KEOPS subunit Pcc1 from Saliphagus: a three-helix minibinder face, one replacement at a time

The target here is Pcc1, a subunit of the KEOPS complex, from Saliphagus (the sequence may be one domain of it). The binder is a 94-residue, mostly helical minibinder. Every structure and every binding effect described below is computed; nothing has been measured.

Target sequence: MTGHERARATIRTAHEDGETIAAAIAPDNTAEMETTVEGREVQTRIARDSTAGLRSTTDDYVVNLAVAIETVALADGTDESEESNDGTTAADDTQS

Starting binder sequence: GKKLIEIVLEFFKNISEQFAKKFDKKGKEEFKKMMDKREKELIEFAKNYKDSKDFKIIFLQMLIKHKKFLKEFAKKYGVKLNIKKAFAKLFLLN

Here is the predicted structure of the unmutated complex.
Amino acid sequence: MTGHERARATIRTAHEDGETIAAAIAPDNTAEMETTVEGREVQTRIARDSTAGLRSTTDDYVVNLAVAIETVALADGTDESEESNDGTTAADDTQS
Amino acid sequence: GKKLIEIVLEFFKNISEQFAKKFDKKGKEEFKKMMDKREKELIEFAKNYKDSKDFKIIFLQMLIKHKKFLKEFAKKYGVKLNIKKAFAKLFLLN
């Protein structure tokens, strides 16, 4: 078998309660995804056979993350218009 | 906040109406049944788990699971739904 090159990304985000964020999105994670939590940092590693697949999976993860962040804010009793910035999302596209 | 469930239910109703237009008669009927089931599940969750310590996690898992069901349903019927865009704007519809 010829060697397989995979596109990879690592996404790190910071949250007040990283364990809740990670637990909420974990059931949607596919076998191509691996999420770990250390304190307030959630790290997700994604590997796909193509850059297009990597982008698709990464975009879906980011939507799930956005939904989780806003839901937690509302559930914690933050009423009205407290504006907060989400953690910064960075994705690396690496082939190996 | 205090209206999280109501916001999400309104969102489900809105996307049900918008996405149903993409299906033929048979697909529309099955889509609406699926959406109605998801809505009922959310209502039952709210009644039974409002004060649970795990409320946030279970509620989010339900939302994300529904997003996954929508993707699978669209694939089954060969239609395109703007699911990612809809969910990214979930809390902007009010």
């Amino acid at each position: 078998m010829t060697g397989h090159e995979r596109a990879r990304a690592t996404i790190r985000t910071a949250h007040e309660d990283g364990e809740t964020i990670a637990a909420a999105i974990a059931p949607d994670n596919t076998a191509e995804m691996e999420t770990t939590v250390e304190g307030r940092e959630v790290q997700t590693r994604i590997a796909r056979d193509s850059t297009a697949g990597l982008r698709s999976t990464t975009d879906d993860y980011v939507v799930n993350l956005a939904v989780a962040i806003e839901t937690v804010a509302l559930a914690d009793g933050t009423d009205e218009s407290e504006e907060s910035n989400d953690g910064t999302t960075a994705a690396d596209d690496t082939q190996s | 906040g205090k209206k999280l469930i109501e916001i999400v239910l309104e969102f489900f109703k809105n996307i049900s109406e918008q996405f149903a237009k993409k299906f033929d008669k048979k697909g529309k009927e099955e889509f609406k049944k699926m959406m109605d089931k998801r809505e009922k599940e959310l209502i039952e969750f709210a009644k039974n788990y409002k004060d649970s310590k795990d409320f946030k996690i279970i509620f989010l898992q339900m939302l994300i699971k529904h997003k996954k069901f929508l993707k699978e349903f669209a694939k089954k019927y060969g239609v395109k739904l703007n699911i990612k865009k809809a969910f990214a704007k979930l809390f902007l519809l009010n």

In the starting model, binder helices 1, 3 and 4 face the target, and helix 3 does most of the work. Its Leu60 and Leu63 lie on a greasy strip around target Val67, while Ile57, Gln61 and Ile64 reach the stretch from Thr20 to Asp28. Around that strip sit target acids: Lys56 pairs with Asp76 and Lys71 with Asp60. Helix 1 adds Leu4 and Ile7 near target Leu74, and helix 4 adds Lys84, Phe87 and Phe91. This design is the first baseline.

Trial 1 combines three replacements: Leu4 to Ala, Gln61 to Ala and Lys71 to Met. Leu4 packs against target Thr71 and Leu74. Gln61 packs on target Ala24 and Pro27, and its side chain hydrogen-bonds to the backbone of Ala23. Lys71 has its salt bridge to Asp60. Predicted affinity falls, and the baseline stays. The model finds no dependable placement for the variant, so new contacts can't be described. The changes remove greasy bulk, a polar group and a charge, any of which could matter; the trial can't separate them.

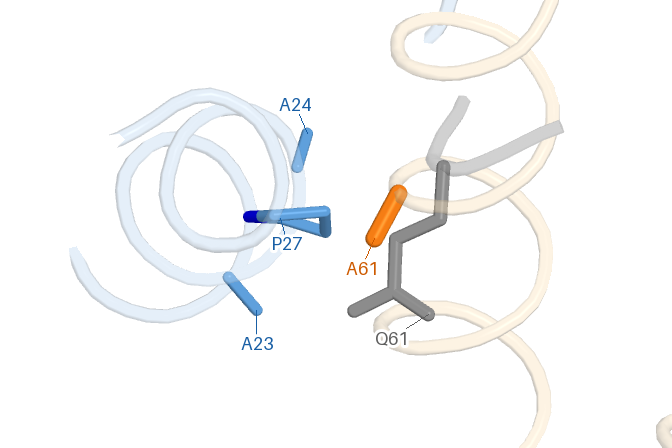
Gln61 to Ala on the binder, with the old side chain in gray, the new one in orange and target residues Ala23, Ala24 and Pro27 in blue. These views use one predicted model apiece and draw its polar contacts as dashes; the text goes by what most predictions agree on, which may be fewer bonds.

Trial 2 is a single replacement, Phe12 to Val on helix 1. Phe12 has no steady contact with the target. The variant is a poorer predicted binder, so the baseline is kept. Its pose is not reliable either. Since Phe12 doesn't touch the target, a likely reason is that the smaller Val fills less space within the binder itself.

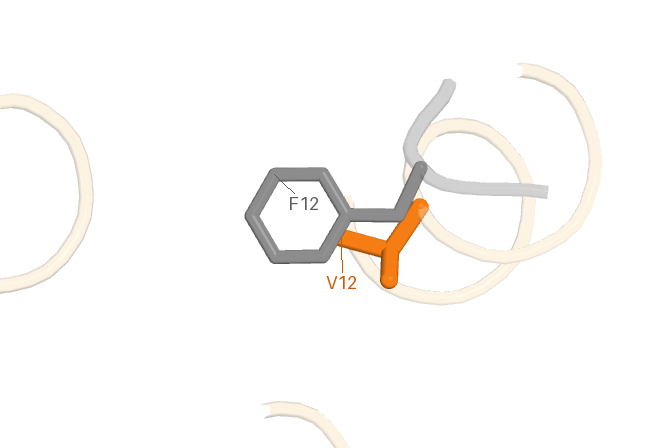
Phe12 to Val on the binder, with no target residue close enough to be drawn.

Trial 3 brings together Gly1 to Phe, Leu4 to Arg and Leu60 to Gln. Gly1 touches nothing steadily, Leu4 packs on target Thr71 and Leu74, and Leu60 sits against target Ala24, Val67, Ala68 and Thr71. The set is expected to hurt binding, and the baseline is unchanged. Again there is no trustworthy pose. Two of the changes put polar or charged groups where greasy ones were, which probably suits these mostly nonpolar neighbors badly, though no single change can be blamed.

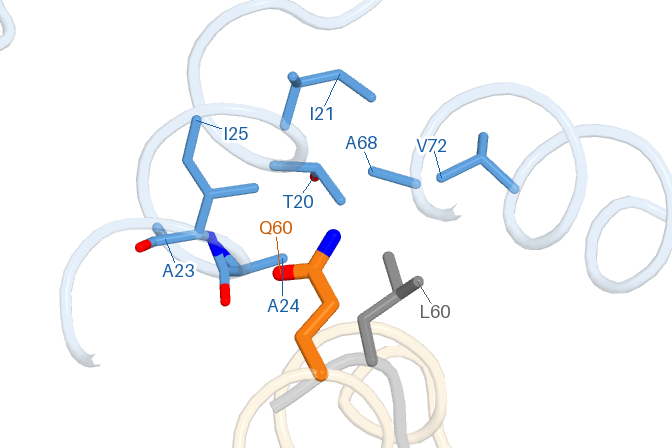
Leu60 to Gln, with the variant laid onto the earlier design's pose, near target Thr20, Ile21, Ala23, Ala24, Ile25, Ala68 and Val72.

Trial 4 is Lys67 to Leu on helix 3. Lys67 packs on target Val63 and hydrogen-bonds to Asn64. Predicted affinity stays about level, and the baseline remains in place. Leu67 now packs on target Val67, the neighboring Lys68 gains a salt bridge with Asp28, and Leu60 loses Val67. Greasy contact may roughly make up for the lost polar one.

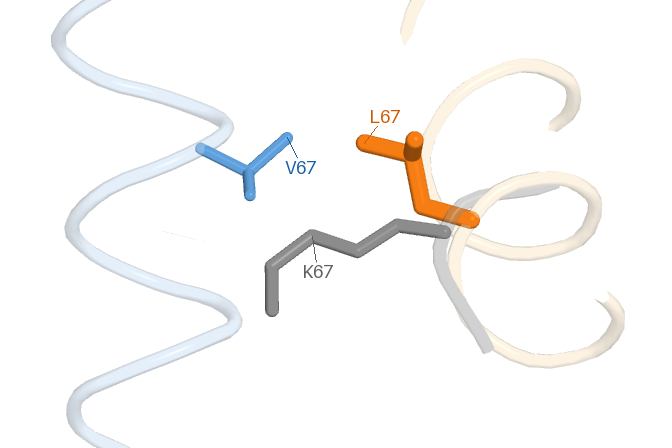
Lys67 to Leu, with the old binder laid onto the new pose, near target Val67.

Trial 5 is Gly1 to Ser, at a loop position with no steady target contact. There is next to no predicted change, and the baseline carries on without it. Ser1 makes no steady contact either. Elsewhere, Phe91 gains target Val67 while Lys84 loses Val63. A small residue swapped for another away from the interface would be expected to do little.

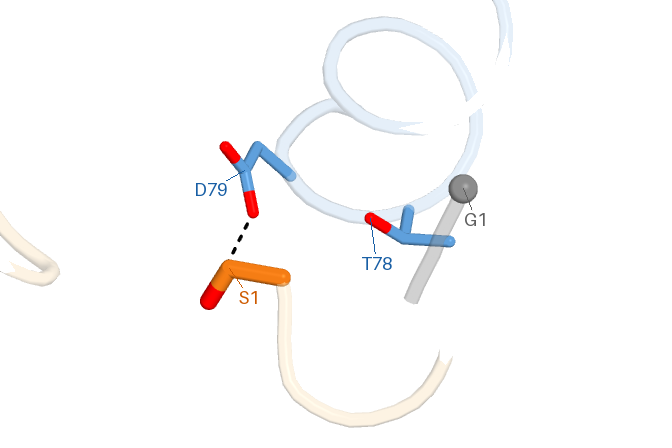
Gly1 to Ser, with the old binder laid onto the new pose, near target Thr78 and Asp79.

Trial 6 joins Lys3 to Arg, Lys68 to Arg and Phe91 to Arg. Lys3 has no steady contact, Lys68 only grazes target Asp28, and Phe91 packs on target Glu70, Thr71 and Leu74. Predicted affinity rises, and all three replacements enter the baseline. Arg68 now forms a salt bridge with Asp28 and Arg91 one with Glu70, while Arg3 still has no steady partner. The pose also shifts, bringing Ile64 onto Ala24 and Val67. Placing positive charge beside target acids plausibly helps, but the three changes aren't separated.

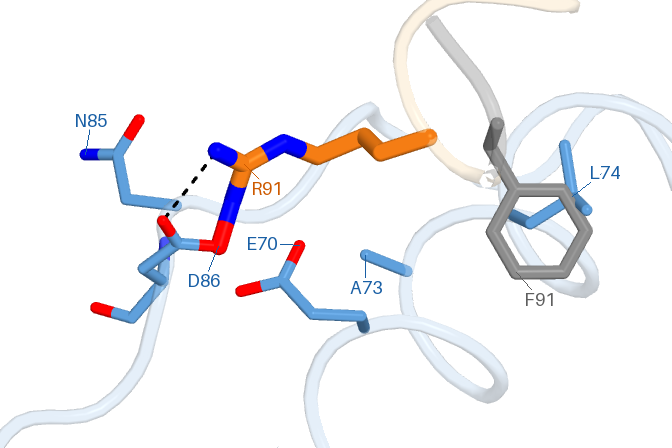
Phe91 to Arg, with the old binder laid onto the new pose, near target Glu70, Ala73, Leu74, Asn85 and Asp86.

Trial 7 is Lys53 to Ile, in the loop before helix 3. In the current baseline, Lys53 forms a salt bridge with target Asp17. Predicted affinity drops by a large margin, and the baseline holds. The variant has no dependable pose. Ile carries no charge, so it can't answer Asp17, which is the likeliest reason.

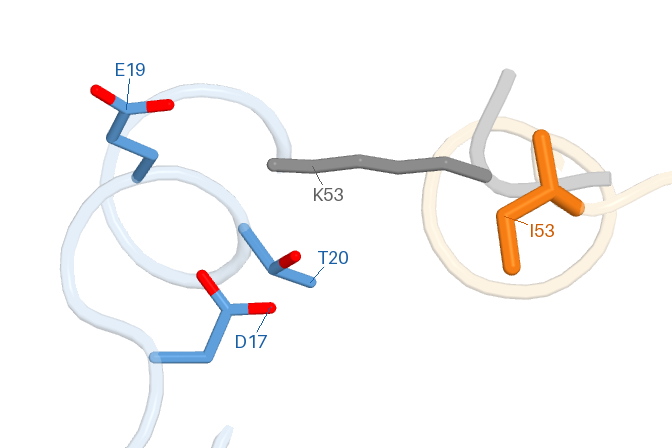
Lys53 to Ile on the binder, near target Asp17, Glu19 and Thr20.

Trial 8 is Lys84 to Arg on helix 4, where Lys84 now packs on target Ala66. This is a better predicted binder and becomes the baseline. Arg84 packs on target Val63 instead, and Leu60 gains Ala68. The positive charge is kept, so the larger Arg side chain may simply cover this edge better.

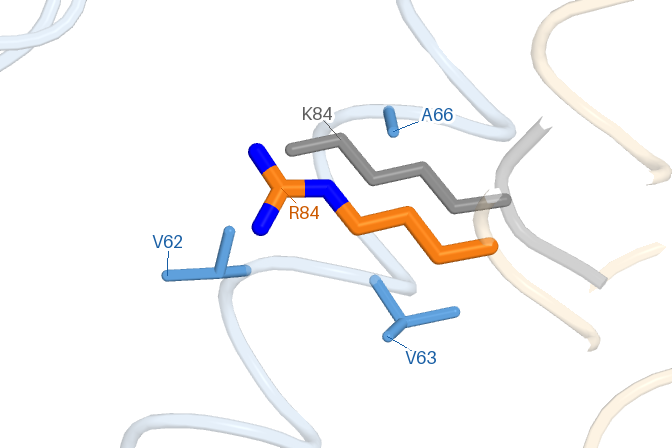
Lys84 to Arg on the binder, near target Val62, Val63 and Ala66.

Trial 9 is Ile64 to Leu on helix 3. Ile64 touches target Ala24, Ile25, Asp28, Asn64 and Val67. The replacement is expected to hurt badly, and the baseline keeps Ile64. Leu64 holds only Ile25 and Asn64, the pose shifts, and Lys67 loses its salt bridge with Asp28. The two side chains are equally greasy and equal in size, so shape is the probable difference.

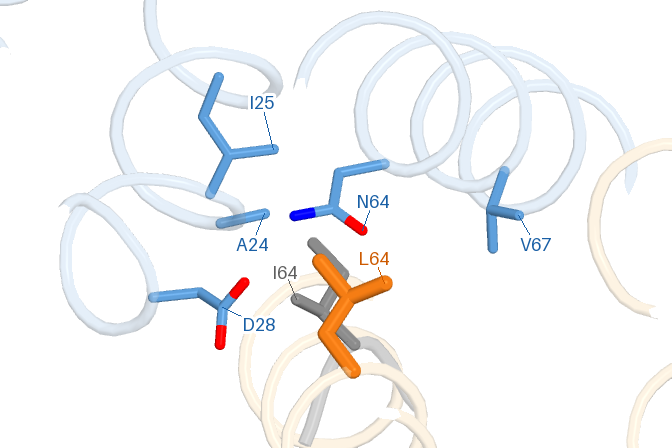
Ile64 to Leu on the binder, near target Ala24, Ile25, Asp28, Asn64 and Val67.

Trial 10 is Arg68 to Lys, which undoes one of the changes from trial 6. Arg68 forms salt bridges with target Asp28 and Asp60. Predicted affinity decreases sharply, and Arg68 stays in the baseline. No reliable pose emerges. Both residues are positively charged, so charge alone doesn't explain the drop; Arg's larger charged group may serve two acids better.

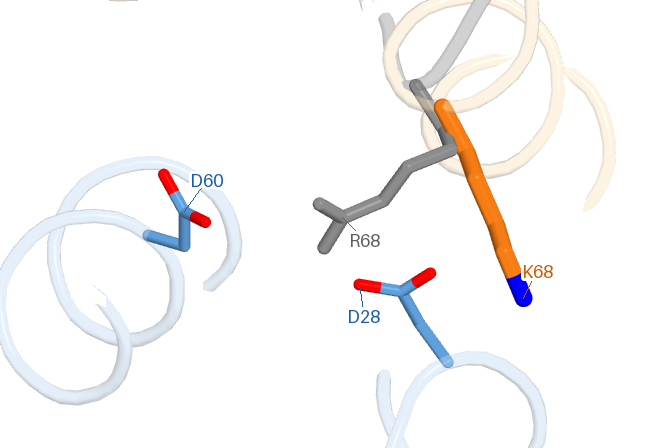
Arg68 to Lys on the binder, near target Asp28 and Asp60.

Trial 11 is Arg84 to Gly on helix 4. Arg84 packs on target Val63. The result is a poorer predicted binder, and the baseline is retained. Gly84 is left with only a trace of contact with Val63. Lys67 loses its salt bridge with Asp28, and Leu60 and Asn94 each lose a contact, while Arg91 gains Leu74. With no side chain, Gly has nothing to cover this edge.

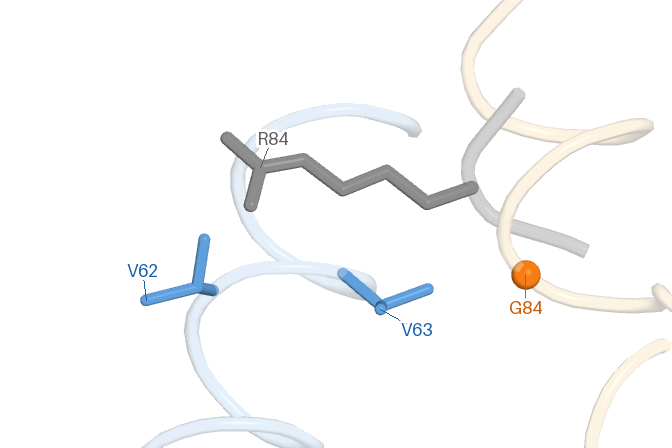
Arg84 to Gly on the binder, near target Val62 and Val63.

Trial 12 is Leu60 to Ile on helix 3. Leu60 packs on target Ala24, Ala68, Thr71 and Val72. Predicted affinity barely moves, and the baseline keeps Leu60. Ile60 retains all of these contacts except Val72, and small gains and losses among its neighbors roughly offset each other. Equal greasy bulk probably explains the tolerance.

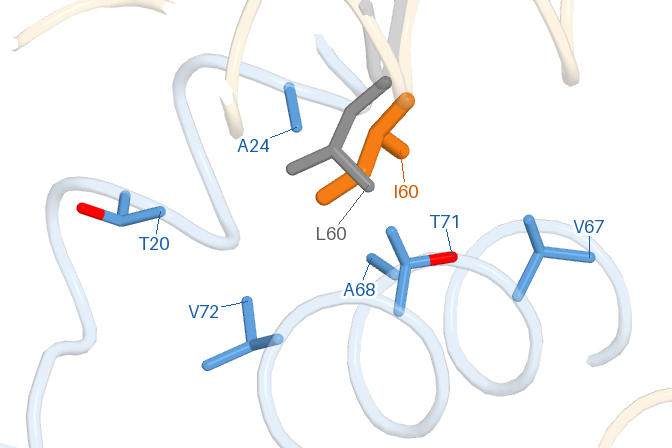
Leu60 to Ile on the binder, near target Thr20, Ala24, Val67, Ala68, Thr71 and Val72.

Trial 13 is Leu63 to Phe, one helix position over from Gln61 and Ile64. Leu63 packs on target Thr71. Predicted affinity falls a long way, and the baseline is untouched. Phe63 still packs on Thr71, so the contacts don't account for the loss. Phe is bulkier, and crowding is a possible but unproven cause.

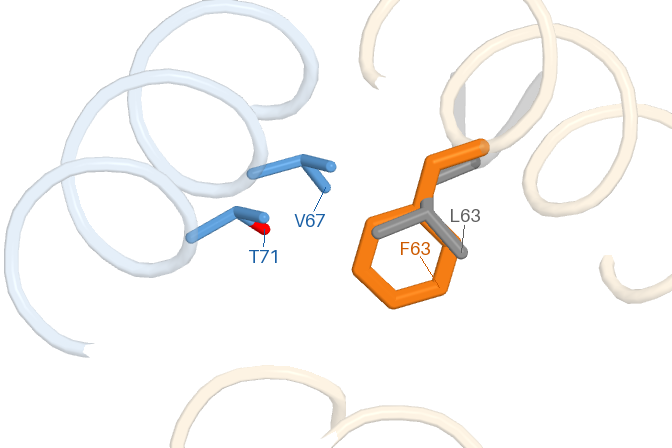
Leu63 to Phe on the binder, near target Val67 and Thr71.

Trial 14 puts together Gly1 to Ser, Leu4 to Tyr and Arg38 to Thr. Leu4 packs on target Leu74 and Ala75; Gly1 and Arg38 have no steady target contact. Together they make a much poorer predicted binder, and none is kept. Tyr4 holds Leu74 but not Ala75. The pose shifts, costing Phe59 its contact with Thr71, Leu60 its contact with Val72 and Lys67 its salt bridge with Asp28. Tyr is larger and more polar than Leu, which may fit poorly, but Arg38 to Thr can't be ruled out.

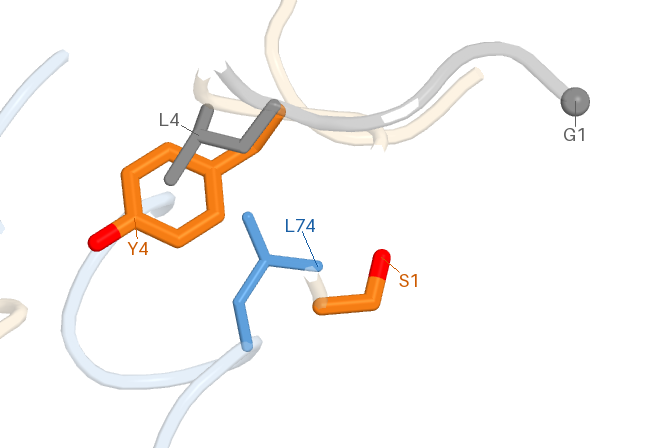
Leu4 to Tyr and Gly1 to Ser, with the old binder laid onto the new pose, near target Leu74.

Trial 15 is Ile57 to Leu on helix 3, where Ile57 packs on target Ala23. Predicted affinity increases, and Leu57 joins the baseline. It packs on Ala23 and also reaches Ala24. Size and greasiness are unchanged, so the differently shaped side chain probably meets these small alanines better.

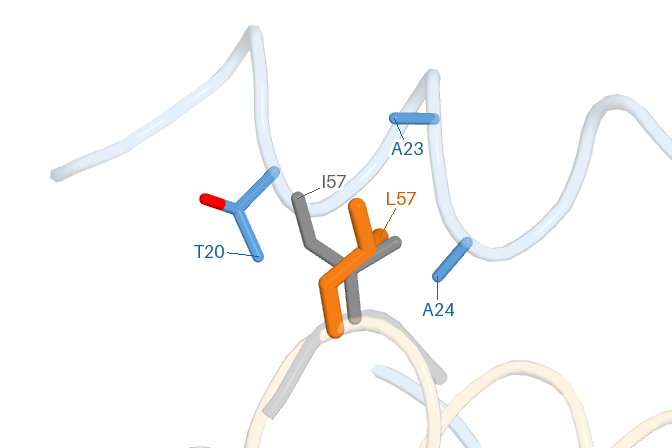
Ile57 to Leu on the binder, near target Thr20, Ala23 and Ala24.

Trial 16 unites Arg3 to Gln, Phe59 to His and Arg84 to Gln. Arg3 now packs on target Thr78, Phe59 packs on Thr71, and Arg84 lies loosely along Val62, Val63 and Ala66. The combination is expected to hurt a great deal, and the baseline stands. There is no dependable pose to read. Two positive charges and a greasy ring are lost at once, so the damage can't be assigned to one of them.

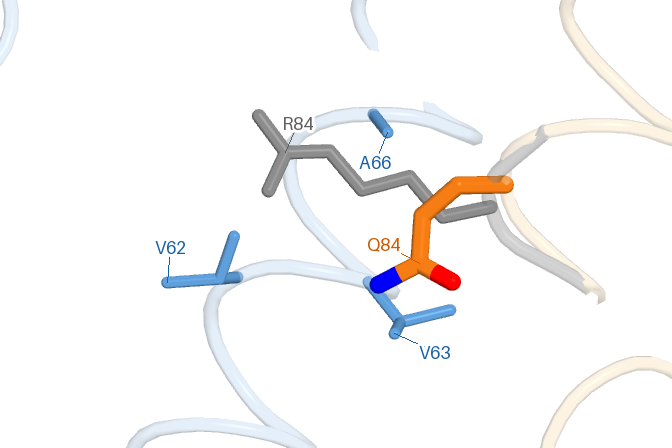
Arg84 to Gln, with the variant laid onto the earlier design's pose, near target Val62, Val63 and Ala66.

Trial 17 merges Gly1 to Asp, Leu4 to Tyr and Arg68 to Lys. Gly1 is free of steady contact, Leu4 packs on target Leu74 and Ala75, and Arg68 forms a salt bridge with Asp28. Predicted affinity goes down heavily, and the baseline is not changed. Yet Tyr4 keeps both contacts and Lys68 keeps the salt bridge, so the contacts don't explain the result, and no one replacement can be singled out.

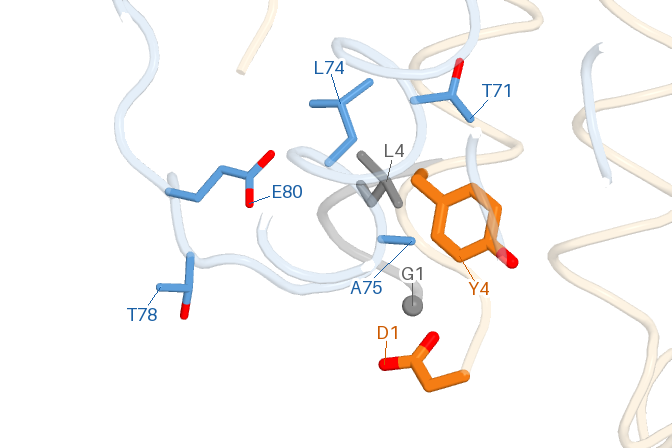
Leu4 to Tyr and Gly1 to Asp on the binder, near target Thr71, Leu74, Ala75, Thr78 and Glu80.

The best design overall is therefore the one from trial 15. It carries five replacements, Lys3 to Arg, Ile57 to Leu, Lys68 to Arg, Lys84 to Arg and Phe91 to Arg, and is a far better predicted binder than the starting design, with a confidently modelled interface.

Final binder sequence: GKRLIEIVLEFFKNISEQFAKKFDKKGKEEFKKMMDKREKELIEFAKNYKDSKDFKLIFLQMLIKHKRFLKEFAKKYGVKLNIRKAFAKLRLLN

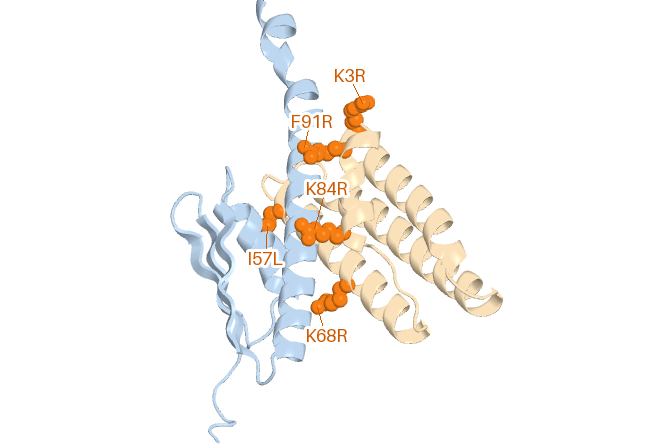
The whole final complex, with the target in pale blue, the binder in pale orange and the side chains that differ from the start as orange spheres.

What does this target want from a binder? The predictions favor a greasy helix 3 laid along target Ala23, Ala24, Val67, Ala68 and Thr71, and they are particular about shape. Position 57 does better with Leu than Ile, position 64 strongly prefers Ile to Leu, position 60 accepts either, and position 63 favors Leu over Phe. On helix 1, Leu4 beside target Leu74 and Ala75 looks worth keeping: Ala, Arg and Tyr all appear only in losing sets, though never alone.

Around that strip, the predictions favor positive charge facing the target's acids. Arg68, near Asp28 and Asp60, has the clearest support, since Lys alone does much worse there. Arg91 pairs with Glu70, but it arrived alongside other changes. Arg84 is preferred to Lys and Gly, apparently for its reach along Val63 as much as its charge. Lys53 is best left charged, even though its salt bridge with Asp17 is not among the final design's main contacts. Lys67 is more forgiving, as Leu scored about even in the starting design.

The things to avoid are polar groups in the greasy strip, extra bulk at position 63 and lost charge beside the acids. Keep Gln61 and Lys71 too, with less certainty, because they were changed only together with Leu4. Residues away from the target also count: Phe12 touches nothing there, yet trimming it is predicted to cost affinity.